# Shaping a nanobody against the ribonuclease VapC

The target is ribonuclease VapC from a Desantisbacteria bacterium: MIVLDTSVIIKWFIEEENTPLAVEFQDVHIKGKEKIVVPELLFYEVVNVLATKTTLAQTEAKEAIDFLFGLELETHSLGFEEFILSLKFSYQYKVTVYDAAYLALAKMLGCKFVTADKKFFEKVKELKNVECLGKN

The starting binder is a nanobody (VHH) of 120 residues: QVQLQESGGGLVQPGGSLRLSCAASGSFLIFSTLGWYRQTPGNQRELVATIDGRGRINYADSLKGRFTISRENAENTVYLQMNSLKPEDTAIYYCKYSVWRGDDGKYDYWGQGTQVTVSS

The site on the target combines helices and loops. The helices present hydrophobic Trp12, Phe13 and Phe67 alongside acidic Glu60, Glu63 and Asp66, while the loops span Ile14 through Glu16 and Lys53 through Leu56.

All binding effects here, like the structures behind them, are computed estimates that experiments would have to confirm. Residues are numbered sequentially rather than by an antibody scheme. Each variant carries binder mutations made on the running best, initially the starting design, which has no reliably predicted position on the target.

## 1. Position 100

What happens when we mutate Trp100 to Phe in CDR3? The variant is a poorer predicted binder. Phenylalanine is smaller and lacks the indole NH, but neither design docks convincingly, so contacts cannot explain the result.

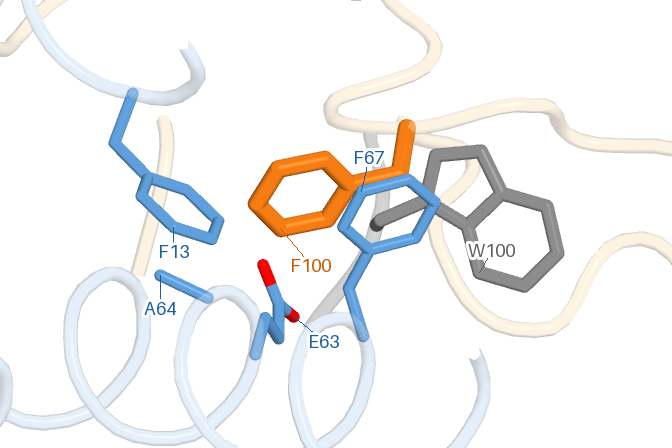
Trp100 to Phe, with the old side chain gray, the new one orange, and target Phe13, Glu63, Ala64 and Phe67 blue. Throughout, dashed lines are the polar contacts of just the one model drawn; the text follows the consensus of the predictions, so the two can differ.

## 2. Positions 54 and 100

What about altering charges, with Arg54 to Asp in CDR2 and Trp100 to Lys? This also gives a poorer predicted binder than the start. One mutation reverses a charge and the other replaces a ring with a flexible cation, and we cannot separate their effects.

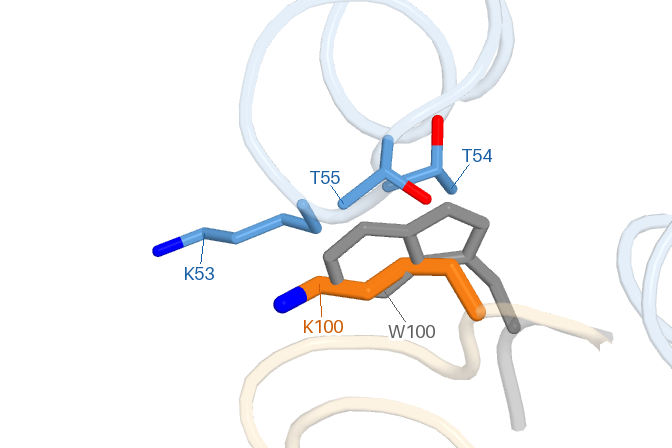
Trp100 to Lys beside target Lys53, Thr54 and Thr55.

## 3. Positions 29 and 54

How do Leu29 to Val in CDR1 and Arg54 to Lys fare? They yield a poorer predicted binder, so the start remains the running best. Both shorten a side chain while keeping its chemical class, and there is still no dependable interface to inspect.

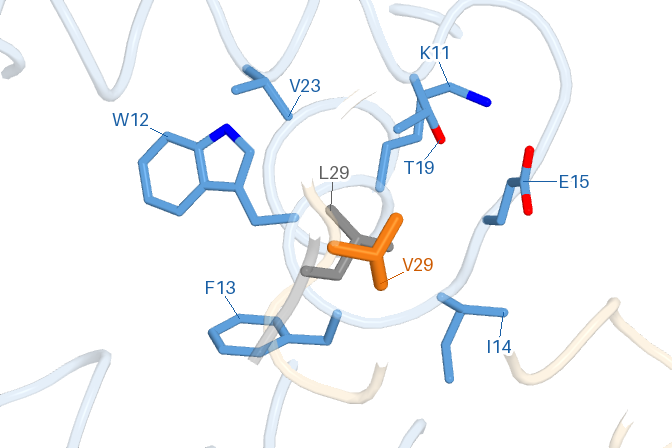
Leu29 to Val near target Trp12, Phe13, Glu15 and Thr19.

## 4. Positions 27 and 102

What follows from Ser27 to Thr in CDR1 and Gly102 to Tyr in CDR3? We get a better predicted binder, and both mutations are carried forward.

The nanobody now takes a defined position. Its Thr27 rests against target Val23, and Tyr102 lies among target Ile14, Glu16, Val49, Lys53 and Thr54. A ring spanning both target loops plausibly provides an anchor that glycine cannot, though neither mutation is tested alone.

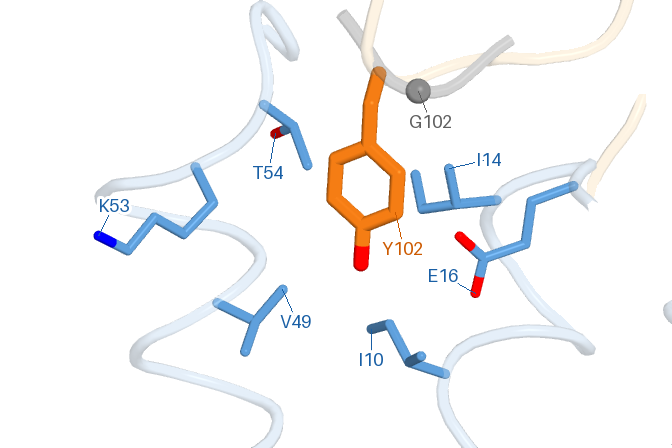
Gly102 to Tyr among target Ile14, Glu16, Val49, Lys53 and Thr54.

## 5. Positions 27, 29, 100 and 103

What if we combine Thr27 to Ser, Leu29 to Gly, Trp100 to Phe and Asp103 to Gly? The result is a much poorer predicted binder, with no clear docking position.

In the running best, Thr27 touches target Val23, Leu29 meets target Glu15 and Thr19, and Trp100 leans on target Leu56 and Glu60. Shrinking all three probably removes useful packing. Asp103 has no lasting contact to lose.

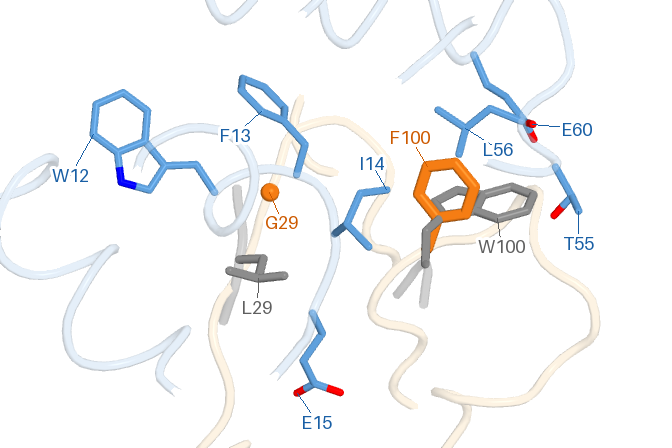
Trp100 to Phe and Leu29 to Gly, with target Phe13, Glu15, Leu56 and Glu60.

## 6. Positions 54 and 100

Where do Arg54 to Leu and Trp100 to Phe take us? To a far poorer predicted binder, whose placement is uncertain. Arg54 in the running best forms a salt bridge with target Asp66 and touches target Phe67. Leucine cannot supply that charge, but the mutation at 100 may matter as well.

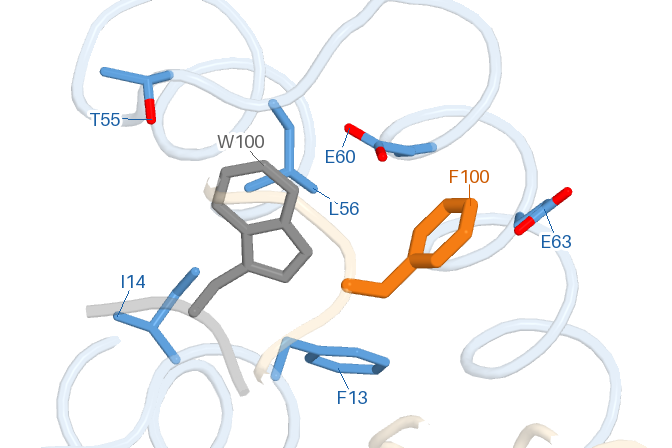
Trp100 to Phe near target Phe13, Leu56 and Glu60.

## 7. Positions 31, 53, 54 and 99

What would you expect from Phe31 to Tyr, Gly53 to Leu, Arg54 to Lys and Val99 to Ile? This variant is a much poorer predicted binder and cannot be placed reliably.

Phe31 sits among target Phe13, Leu56, Glu63 and Ala64, where a hydroxyl might be costly to bury. Gly53 grazes target Phe67 and Val99 meets target Glu15, so added bulk could crowd either spot. Lysine might also pair less well with target Asp66. Any of these could contribute.

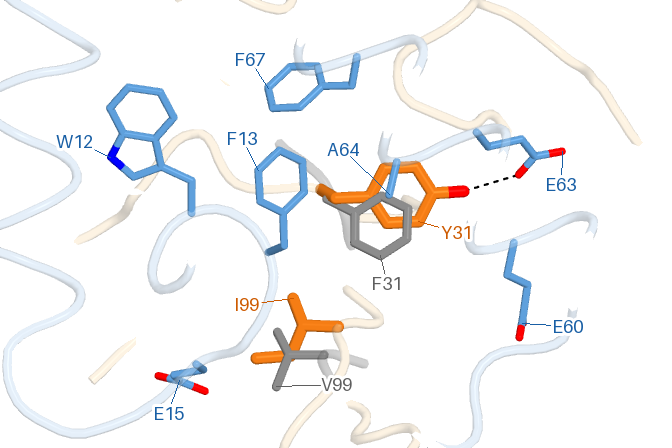
Phe31 to Tyr and Val99 to Ile, with target Phe13, Glu15, Ala64 and Phe67.

## 8. Position 100

And Trp100 to Phe alone, now that Thr27 and Tyr102 are present? It makes a far poorer predicted binder, and the defined docking disappears.

Trp100 forms a backbone hydrogen bond with the backbone of target Glu15, which phenylalanine could also make. The likelier loss is therefore the larger ring's fit against target Leu56 and Glu60. This mutation could by itself account for variants 5 and 6.

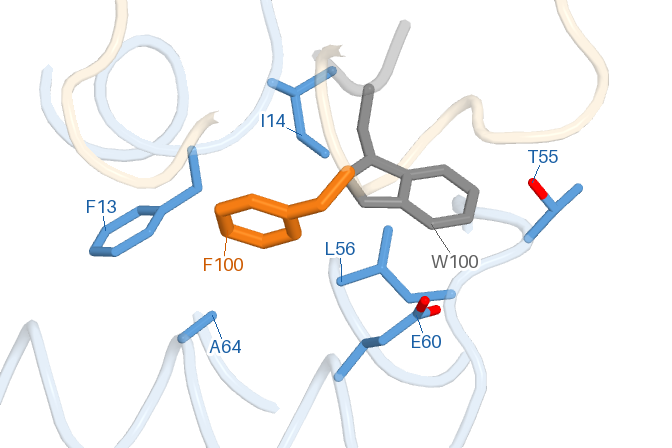
Trp100 to Phe beside target Thr55, Leu56, Glu60 and Ala64.

## 9. Position 30

Does the binder's Ile30 to Leu, in CDR1, make a difference? Yes, this is a better predicted binder and becomes the running best. Both isomers touch target Gln26 and Phe67, so the contacts do not explain the gain. Moving the branch away from the backbone may ease the fit.

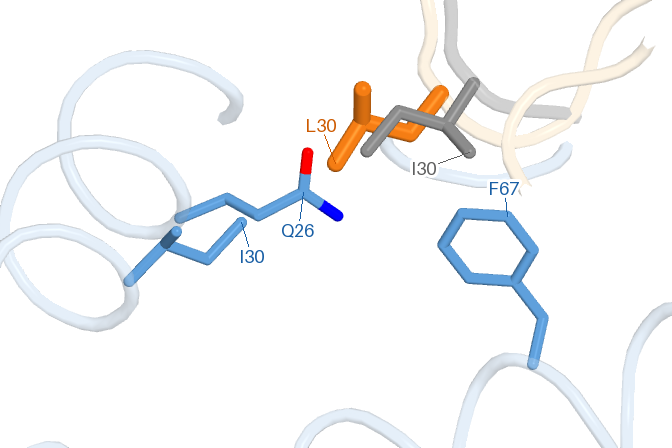
Binder Ile30 to Leu, with the target's Gln26, Ile30 and Phe67.

## 10. Positions 31 and 54

What comes of pairing Phe31 to Trp with Arg54 to Leu? The pair produces a poorer predicted binder.

Trp31 keeps the old ring's partners and adds target Phe67, while Leu54 trades the salt bridge to target Asp66 for contact with target Phe67 and Gly70. Elsewhere, Thr27 reaches target Pro20, and Leu29 leaves target Glu15 and Thr19. The added packing apparently fails to cover the losses.

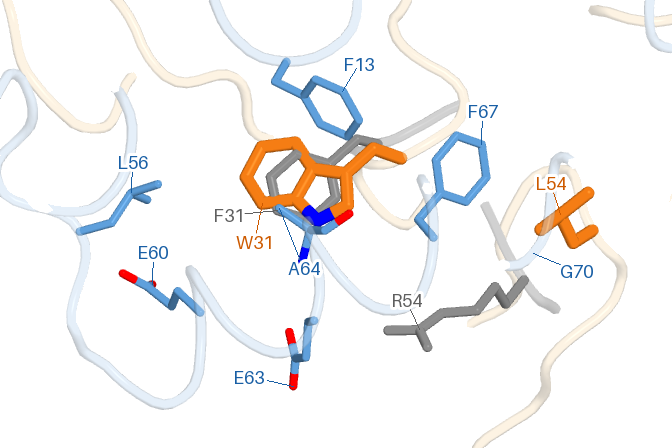
Phe31 to Trp and Arg54 to Leu, with target Phe13, Leu56, Phe67 and Gly70.

## 11. Position 54

What does Arg54 to Leu do by itself? Again we have a poorer predicted binder. Leu54 touches target Phe67 and binder Leu30 gains the target's Ile30, but the salt bridge to target Asp66 is gone. A positive charge seems to suit this acidic helix better than a purely hydrophobic side chain.

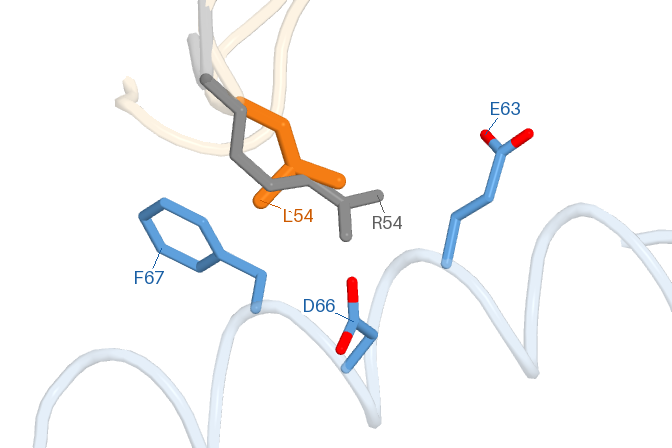
Arg54 to Leu near target Glu63, Asp66 and Phe67.

## 12. Position 104

How about Asp104 to Gly in CDR3? The variant is a poorer predicted binder than the running best. Neither residue holds a contact with the target, so the interface offers no explanation, although glycine may loosen the loop.

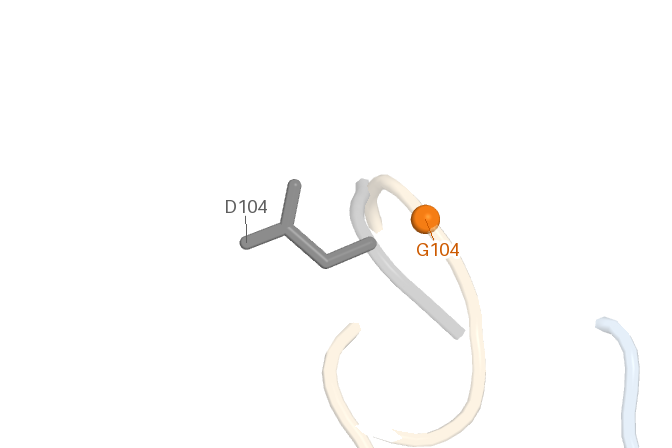
Asp104 to Gly, with no target residue near enough to show.

## 13. Positions 31, 33, 52 and 104

What happens with Phe31 to Trp, Thr33 to Pro, Asp52 to Asn and Asp104 to Gly together? They make a better predicted binder, and all four enter the running best.

Trp31 adds a hydrogen bond to the backbone of target Phe13 and contact with target Phe67, which Asn52 also brushes. Pro33 and Gly104 make no stable contact. Thr27, Leu29 and Arg54 gain target Pro20, Phe13 and Gly70 respectively, while Leu29 loses target Thr19 and binder Tyr109 releases target Glu15.

The indole's hydrogen bond may help, as may removing negative charge near an acidic surface. Yet Trp31 and Gly104 each appear in an earlier losing variant, so the credit belongs to the combination.

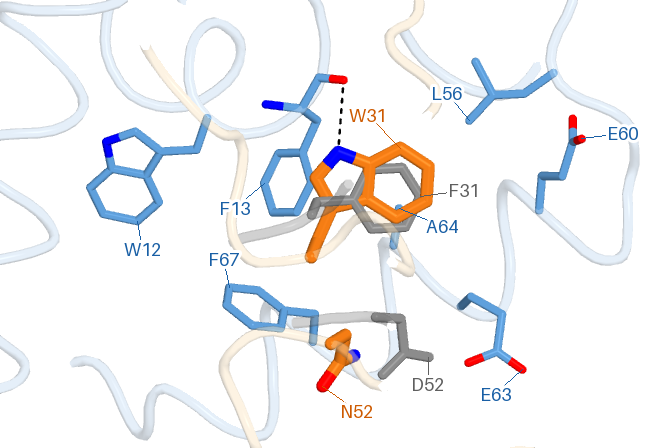
Phe31 to Trp and Asp52 to Asn, with target Phe13, Leu56, Glu63 and Phe67.

## 14. Position 100

How does Trp100 to Phe behave in this new setting? Once more it gives a poorer predicted binder.

Phe100 retains the backbone bond to target Glu15 and the packing against target Leu56 and Glu60. Lacking an indole NH, it loses the hydrogen bond that Trp100 now makes to Glu60. Binder Arg56 also loses its salt bridge to target Asp66, and Tyr102 slips off target Ile14 and Val49. New backbone bonds from Tyr102 and Gly104 do not appear to compensate.

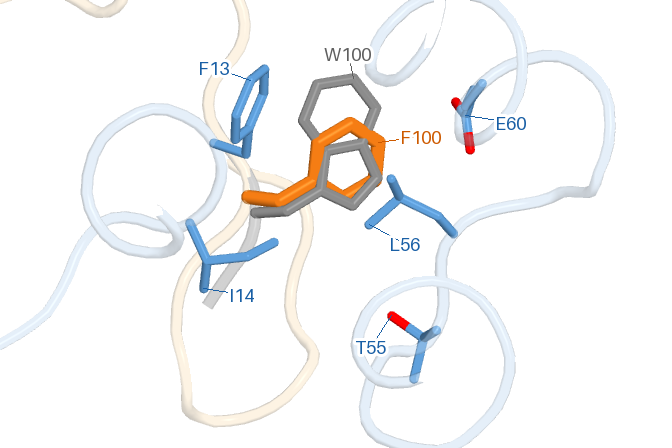
Trp100 to Phe with target Ile14, Thr55, Leu56 and Glu60.

## 15. Positions 29, 31, 54 and 100

What do you expect of Leu29 to Arg, Trp31 to Phe, Arg54 to Leu and Trp100 to Phe? A much poorer predicted binder emerges, with no trustworthy placement.

A charge arrives where Leu29 meets target Trp12 and Phe13, both tryptophans give up their side-chain hydrogen bond donors, and the arginine beside target Phe67 and Gly70 is removed. We cannot apportion the damage among them.

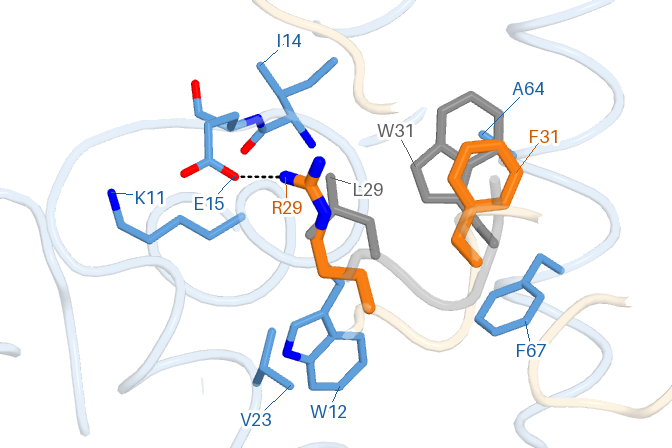
Leu29 to Arg and Trp31 to Phe, with target Trp12, Glu15, Ala64 and Phe67.

## 16. Position 58

Does Asn58 to Thr in CDR2 matter? The variant is about as good a predicted binder as the running best, which keeps Asn58. Neither side chain steadily engages the target, consistent with a tolerant position.

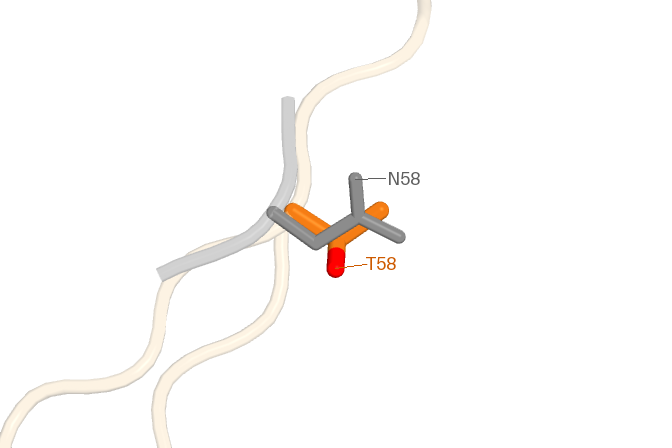
Asn58 to Thr, with no target residue close enough to draw.

## 17. Position 30

What is the effect of Leu30 to Asp? It leaves us with a poorer predicted binder. Asp30 still touches target Phe67 but brings its negative charge close to target Asp27, suggesting repulsion. In CDR3, Arg101 loses packing with target Glu15, as does Tyr102 with target Val49 and Lys53.

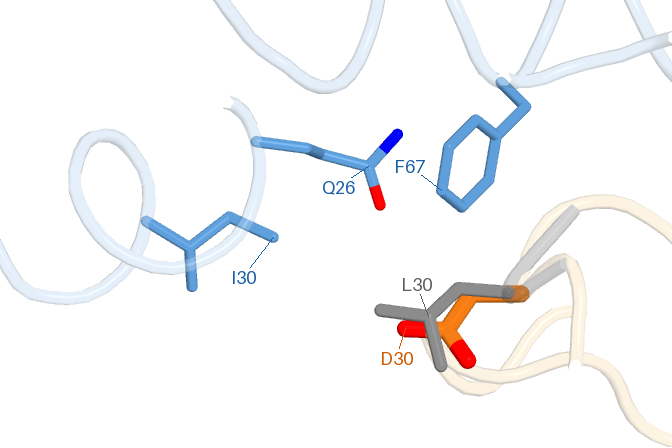
Leu30 to Asp beside the target's Gln26, Ile30 and Phe67.

## 18. Positions 29, 30, 101 and 105

How do Leu29 to Ile, Leu30 to His, Arg101 to His and Gly105 to Tyr fare together? This is a far poorer predicted binder.

Ile29 extends its contacts to target Ile14, Glu15 and Thr19, His30 hydrogen-bonds to target Asp27, and Tyr105, like the glycine, only skims target Thr55. However, His101 replaces a salt bridge to target Glu15 with a hydrogen bond, and Tyr102 loses target Ile14 and Val49. Those CDR3 losses may outweigh the new contacts, though no mutation is isolated.

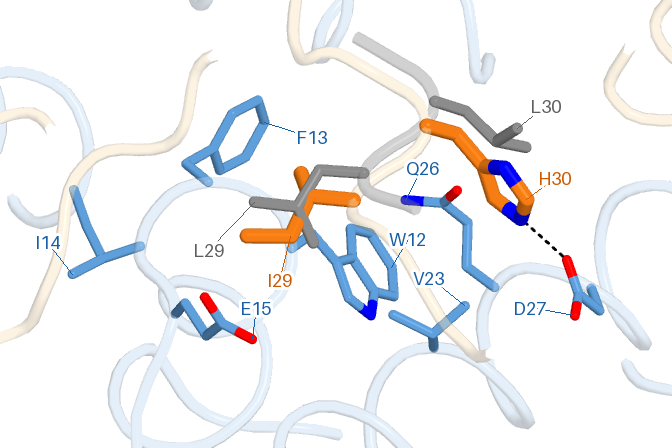
Leu29 to Ile and Leu30 to His, with target Trp12, Phe13, Gln26 and Asp27.

## What this target wants

The best design overall is variant 13: QVQLQESGGGLVQPGGSLRLSCAASGTFLLWSPLGWYRQTPGNQRELVATINGRGRINYADSLKGRFTISRENAENTVYLQMNSLKPEDTAIYYCKYSVWRYDGGKYDYWGQGTQVTVSS

It carries Ser27 to Thr, Ile30 to Leu, Phe31 to Trp, Thr33 to Pro, Asp52 to Asn, Gly102 to Tyr and Asp104 to Gly. It is a far better predicted binder than the start, with moderate confidence in its modelled interface.

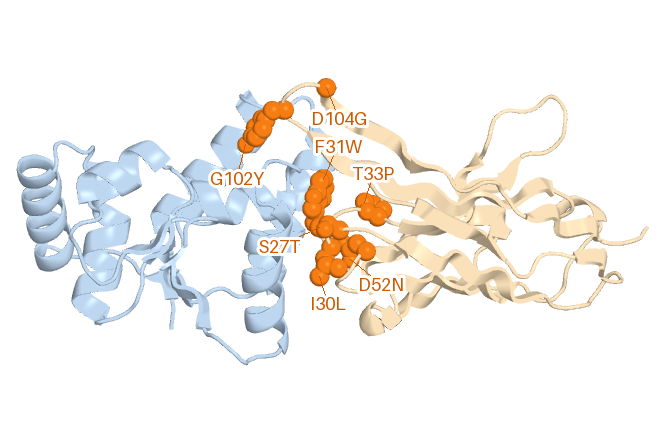
The final complex, with the target pale blue, the binder pale orange and side chains that differ from the start as orange spheres.

In CDR3, the predictions favor large aromatics flanking a positive charge. Trp100, against target Leu56 and Glu60, has the firmest support. Tyr102 spans the two target loops, and Arg101 pairs with target Glu15.

In CDR1, they favor hydrophobic side chains: Leu29 on target Trp12 and Phe13, Leu30 on target Phe67, and, with its accompanying mutations, Trp31 reaching both target Phe13 and Phe67. Along the acidic helix they favor basic residues: Arg54, Arg56 paired with target Glu63 and Asp66, and Lys106 paired with target Glu60, although the latter two are never varied.

The predictions argue against phenylalanine at binder position 100, leucine at 54 and aspartate at 30. They also caution against judging a mutation apart from its setting, or assuming that added contacts will make up for a lost salt bridge.